A phenylalanine on a strand of the immunity protein Imm1, flanked by a histidine and an isoleucine, offers a flat, greasy surface to the longest loop of a 120-residue nanobody. All the complexes described here are predicted, and every effect on binding is judged from those models rather than measured.

The target sequence is: MDVLWSATDLESGRSSAIERHSGIEELADHFTALRSRGRGYVEVRRPGSEFPLLTLGFQDNHAVIHVFGDAERSSLLIGDGTAASDASVHVPIMDDLVVFSGDLALDVDRAWITVHHFIRTGRPAELGEWREL

The starting nanobody, numbered sequentially rather than by an antibody scheme, is: QVQLVETGGGLVQAGGSLRLSCAASGNLRNVLMMGWFRQAPGKQRELVAAIYFGGPTEYADSVKGRFTISRDNTKGSVYLQMNSLKPEDTAVYYCAAQAIRPRGYLYDYWGRGTQVTVSS

Folding the sequences together gives this model.
Amino acid sequence: MDVLWSATDLESGRSSAIERHSGIEELADHFTALRSRGRGYVEVRRPGSEFPLLTLGFQDNHAVIHVFGDAERSSLLIGDGTAASDASVHVPIMDDLVVFSGDLALDVDRAWITVHHFIRTGRPAELGEWREL
Amino acid sequence: QVQLVETGGGLVQAGGSLRLSCAASGNLRNVLMMGWFRQAPGKQRELVAAIYFGGPTEYADSVKGRFTISRDNTKGSVYLQMNSLKPEDTAVYYCAAQAIRPRGYLYDYWGRGTQVTVSS
């Protein structure tokens, strides 16, 4: 199962826009390493399509997921209740921490399962409810 | 593109109040944050207050309890209510917005700034 992806680099700790083309196992290993470091950012798309493009940013146990359906439109996945709705969660977008309300946070391990499902199916609508930006 | 225009600056005595307004126009999709920064002469620009998508706010420690950021989603306007002003609040105040693009890029948009002068 092939995927195109970019992520926070394990050696430098900085995000790279350079895409890798691999099987999902390489991405899973990379995510596991980022998870053990406590912070990371990943972008994924399926081979043959520039969109949809899915992103996952996480810090500690909280993650936020965007989808870009095209160059102009993005949406945020509604969270799973892991954080209180009025809480502030901080996750990286590339190298910058950005603040989101807690109702947009997912547990980081559930967020990874969500990304895996997207890579397998290519269907963002199956991942849950989206809030347009 | 996003255009930001600040109004409401001016001269005020210490202890007074001002309300800054920022009118935002253009393509406001994908905006994750709007906020206010300030720069005093010879100093670096610093965050004063930010409001994020969905409502969370952040404030510089030096203004907590005195300044309040708010947003009118119907007008696309952002406001900064400044109470109990001090001479050290004297600065040019800039409205800013941060938007996300594909490939994780964050783009910053800035207004021209409005002068706030607090006399003792």

Each trial alters the parent, meaning the best design so far. Substitutions are always in the binder.

What happens with I100→F and P102→E in CDR3, where I100 rests on the target's H66, F68 and I93, and P102 on its F51, F68 and A71? The variant scores far below the parent and has no reliable pose. Replacing a rigid, nonpolar proline with a charge beside two aromatic rings may be costly, but the trial cannot separate the substitutions.

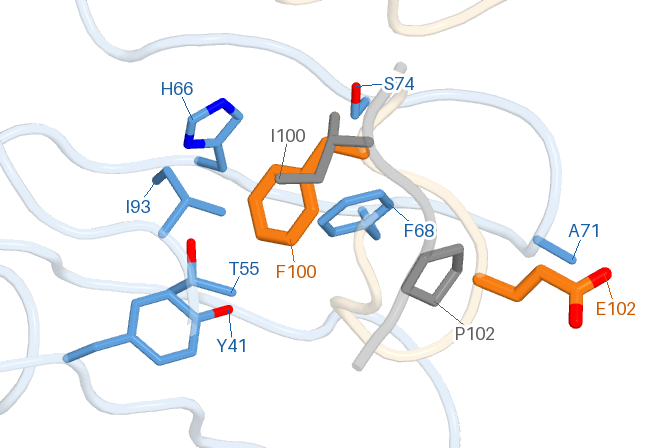
I100→F and P102→E near the target's H66, F68, A71 and I93, with old side chains gray, new ones orange and target residues blue. Only one of the repeated predictions is pictured each time, with dashes for its possible hydrogen bonds; the text follows the consensus of the predictions, so the two can differ.

Can Y107→E matter, when this CDR3 tyrosine makes no lasting contact with Imm1? It is expected to enhance affinity, and the variant becomes the parent. The glutamate makes no lasting contact either, so the interface does not explain the gain.

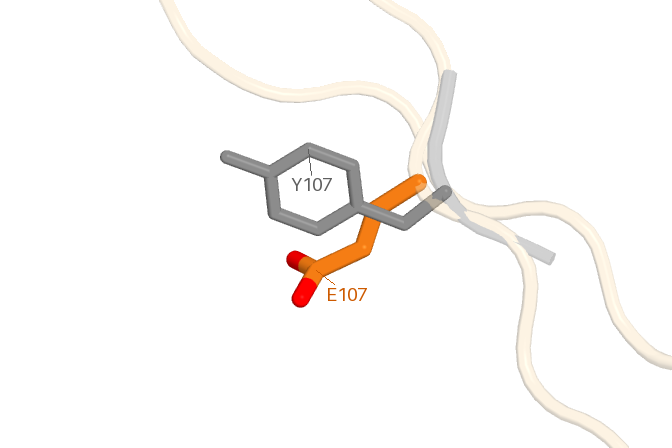
Y107→E, with no target residue near enough to draw.

What about G54→E in CDR2 and G104→N in CDR3, where the first glycine grazes the target's S101 and the second hydrogen-bonds through its backbone to the target's E43? This design is predicted to bind more tightly, and both substitutions are carried forward. E54 forms a salt bridge with the target's R131, while N104 lies against E43 and hydrogen-bonds to it. Either new side chain could be responsible, since each finds a suitable polar partner.

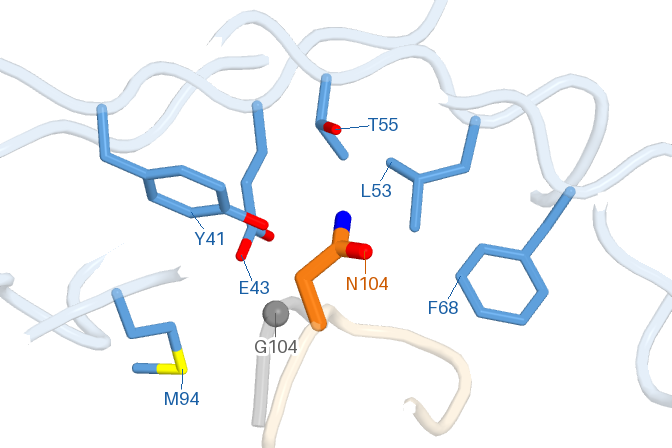
G104→N beside the target's Y41, E43, L53 and M94.

How do N30→D and I100→T fare, given that N30 in CDR1 hydrogen-bonds to the target's E72 and S74, and I100 covers its H66, F68 and I93? The pair is inferior by the score. D30 keeps the bonds to S74 and leans on R73 but loses the E72 backbone, while T100 reaches only F68. A lost hydrogen bond and thinner nonpolar cover are both plausible costs.

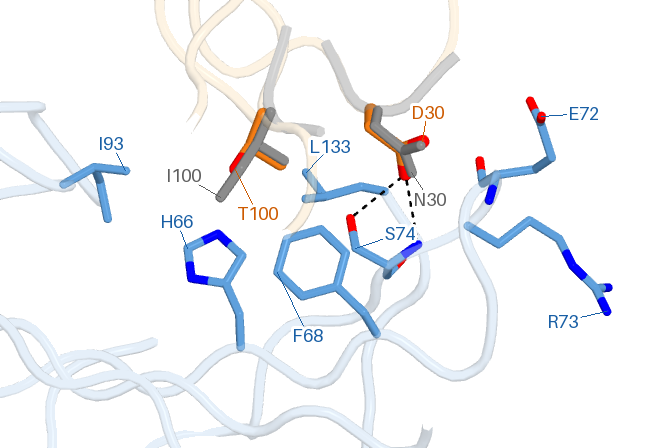
N30→D and I100→T with the target's H66, F68, E72, R73, S74 and I93.

Does L32→M make a difference in CDR1, where the leucine sits against the target's V98 and F100? It is expected to reduce affinity. Methionine retains only V98, suggesting that leucine's branched shape fills this spot better than a flexible, unbranched chain.

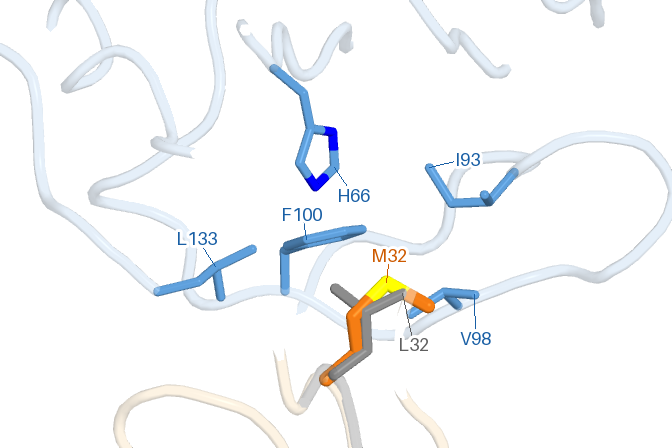
L32→M near the target's I93, V98 and F100.

What follows from I100→R and R103→K, with I100 on the target's F68 patch and R103 salt-bridged to its E19, close to the like-charged R45? The design falls far below the parent, and no convincing pose emerges. Pressing a charge onto a largely nonpolar patch seems the likelier problem, although the lysine is not tested alone.

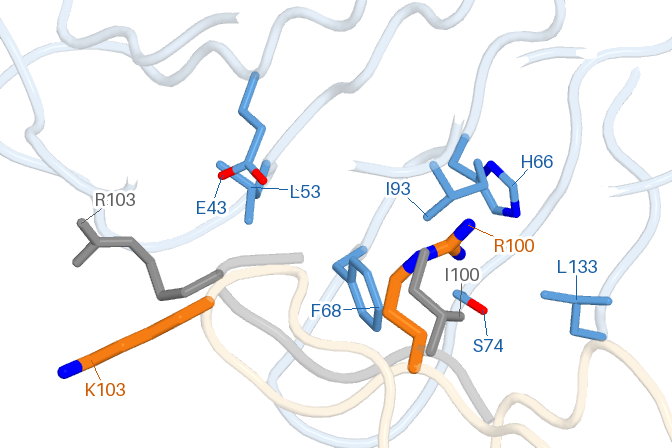
I100→R and R103→K, laid onto the parent's pose, near the target's E43, H66, F68 and I93.

How does CDR2 respond to P56→Q and E58→A, when P56 lies across the target's V99, F100 and S101, and E58 only brushes its H90 and V99? Binding is predicted to be much weaker. Q56 holds just V99, A58 has no steady partner, and the binder's F53 loses the target's L104 as E54 gains it. Proline may both supply packing and shape the loop, though the alanine could share the blame.

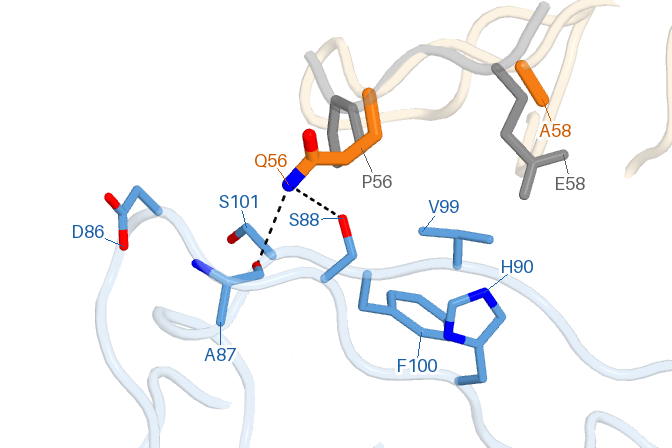
P56→Q and E58→A with the target's H90, V99, F100 and S101.

What does N104→L do, replacing an asparagine that touches and hydrogen-bonds to the target's E43? The variant scores below the parent. Leucine reaches more of the target, adding L53, T55, F68 and M94, but makes no hydrogen bond to E43. The added packing apparently does not pay for crowding a carboxylate without giving it a partner.

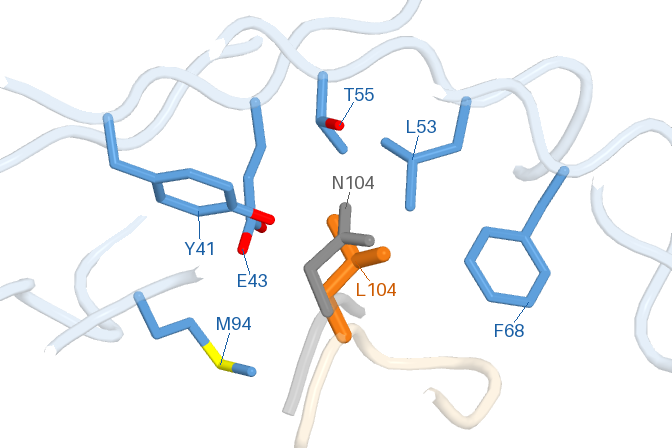
N104→L among the target's E43, L53, T55, F68 and M94.

And if the substitutions are E58→D and N104→F, changing the light touch on the target's H90 and V99 along with the bond to its E43? The design scores about level with the parent, which stays. D58 loses steady contact, while F104 spreads over target residues including S6, A17, Y41 and M94 and bonds to E43 through its backbone. That bond may be why phenylalanine is tolerated, though the two substitutions could also offset each other.

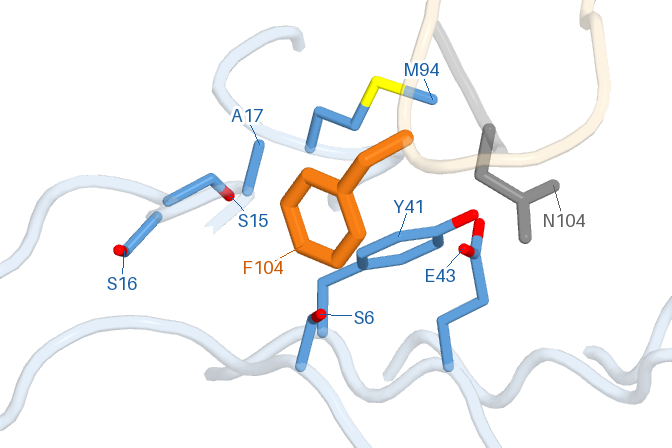
N104→F against the target's S6, A17, Y41, E43 and M94.

What comes of F53→L and R101→G, where F53 in CDR2 nestles among the target's L76, L104, R131, E132 and L133, and R101 in CDR3 skims its F68? The result is far inferior by the score, with no dependable pose. Leucine may underfill the ring's niche, or glycine may loosen CDR3.

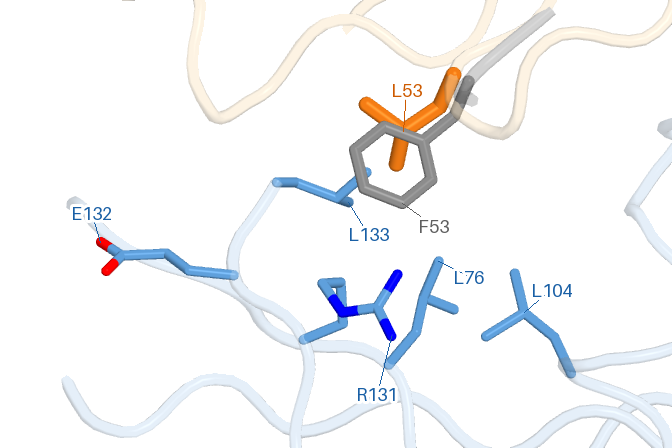
F53→L, laid onto the parent's pose, with the target's L76, L104, R131 and L133.

How does CDR1 take R29→K and L32→Q, when R29 pairs with the target's E132 near the like-charged R73, and L32 meets its V98 and F100? They are expected to reduce affinity sharply. K29 has no steady contact, Q32 keeps only V98, and the binder's I100 slips off the target's I93. As with methionine, losing the target's F100 probably hurts, and the broken salt bridge may add to it.

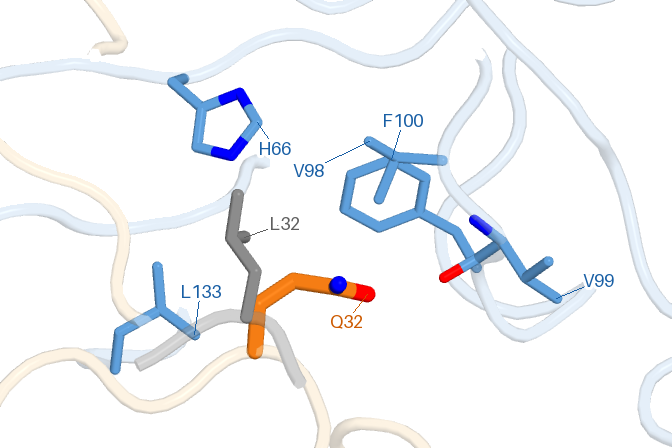
L32→Q near the target's H66, V98 and F100.

What is the effect of F53→Y and P56→L, the first in the niche around the target's L76 and L104, the second over its V99 to S101? The variant scores far below the parent and cannot be placed with confidence. A hydroxyl may be unwelcome among leucines, and the loop may need its proline, but neither explanation is isolated.

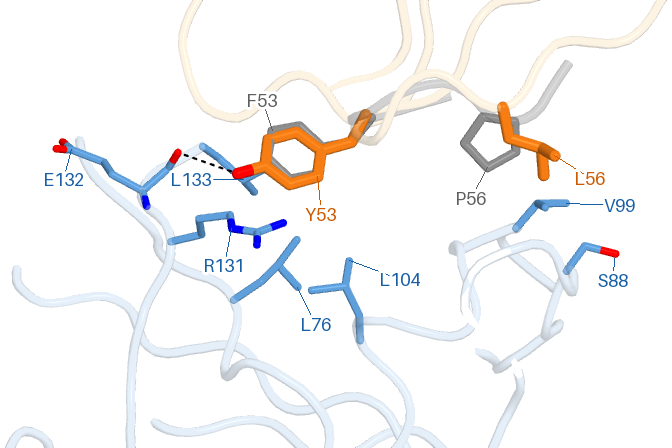
F53→Y and P56→L with the target's L76, V99, L104 and R131.

Where do Y52→G and P102→A lead, with Y52 in CDR2 covering the target's V98 and V99, and P102 its F51, F68 and A71? This design is predicted to bind more weakly. G52 hardly reaches V99, and A102 loses A71. The binder's M33 picks up both valines and its E58 bonds to the target's H90, but these gains seem too small to replace the two rings.

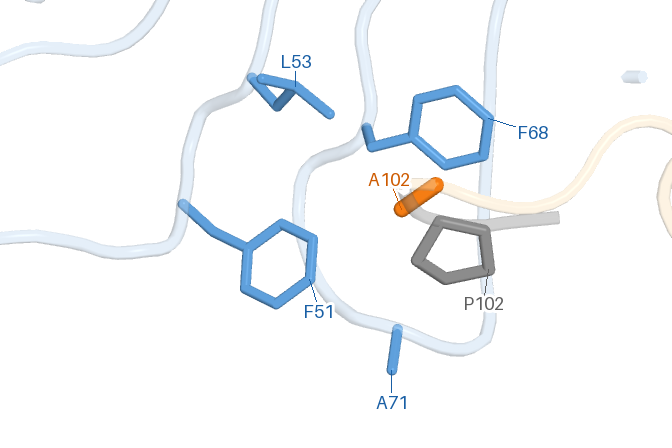
P102→A beside the target's F51, F68 and A71.

What about P102→W and R103→G, altering the proline on the target's F51, F68 and A71 and the arginine paired with its E19? Predicted affinity drops steeply. Tryptophan keeps all three contacts and adds the target's E50, while G103 has no steady partner. The lost salt bridge or a less constrained loop could outweigh the extra surface.

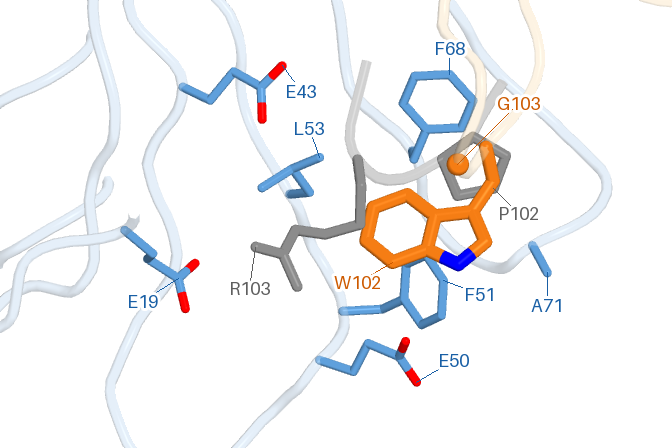
P102→W and R103→G with the target's E19, E50, F51, F68 and A71.

Do E58→D and R101→I matter, when E58 merely brushes the target's H90 and V99, and R101 its F68? They leave the design far inferior by the score. D58 loses steady contact, I101 still only skims F68, and the binder's N104 stops packing against the target's E43. Since D58 also appears in a level-scoring variant, suspicion falls on I101, perhaps through loop shape, though the direct contacts explain little.

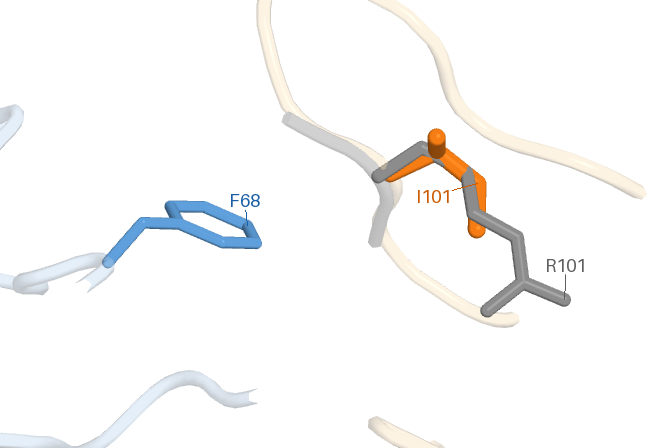
R101→I next to the target's F68.

How do V31→I and I100→F turn out, where V31 in CDR1 grazes the target's L133 and I100 rests on its H66, F68 and I93? The variant scores above the parent, and both substitutions are kept. I31 still only grazes L133, whereas the binder's F100 adds the target's Y41, T55 and M94 to the earlier contacts. The binder's E58 also bonds to H90, and its L106 leaves I93. Fuller packing by the ring is the likely gain, though it is not isolated. This points to P102→E as the trouble in the first trial, although the parent differs too.

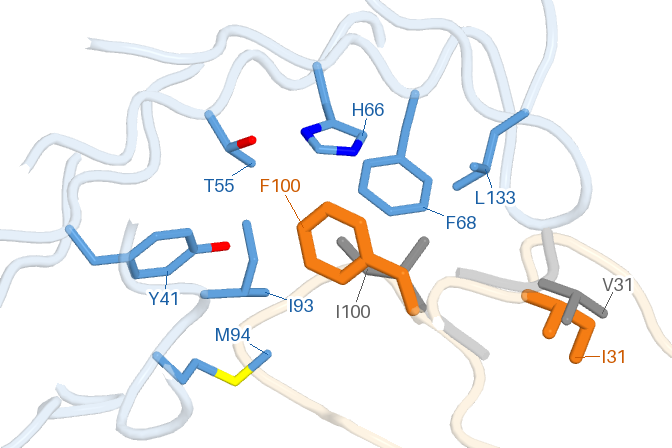
I100→F and V31→I with the target's Y41, T55, H66, F68, I93, M94 and L133.

That design is the best overall. It carries V31→I, G54→E, I100→F, G104→N and Y107→E, scores far above the start, and has a confidently predicted interface.

Its sequence is: QVQLVETGGGLVQAGGSLRLSCAASGNLRNILMMGWFRQAPGKQRELVAAIYFEGPTEYADSVKGRFTISRDNTKGSVYLQMNSLKPEDTAVYYCAAQAFRPRNYLEDYWGRGTQVTVSS

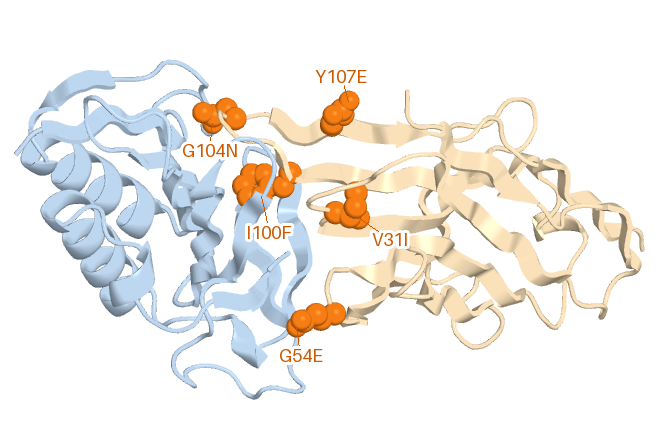
The final complex, with the target pale blue, the binder pale orange and side chains that differ from the start as orange spheres.

What, then, does Imm1 want? The predictions favor nonpolar side chains of the right shape on three patches. Around the target's F68, they favor phenylalanine at binder position 100 and proline at 102. Along the target's V98 to S101, they favor the binder's L32, Y52 and P56, and beside the target's L76 and L104, the binder's F53.

Polar partners complete the modelled interface: the binder's N30 for the target's E72 and S74, E54 for its R131, E58 for its H90, and a hydrogen-bond donor at 104 for its E43. Glutamate at binder position 107 is also favored, for reasons the contacts do not reveal.

The predictions argue against charged or small polar residues on the F68 patch, against replacing L32, and against gaining packing at the price of the E43 bond. They also counsel keeping the binder's prolines and its R29, R101 and R103, although these are only ever changed alongside another residue.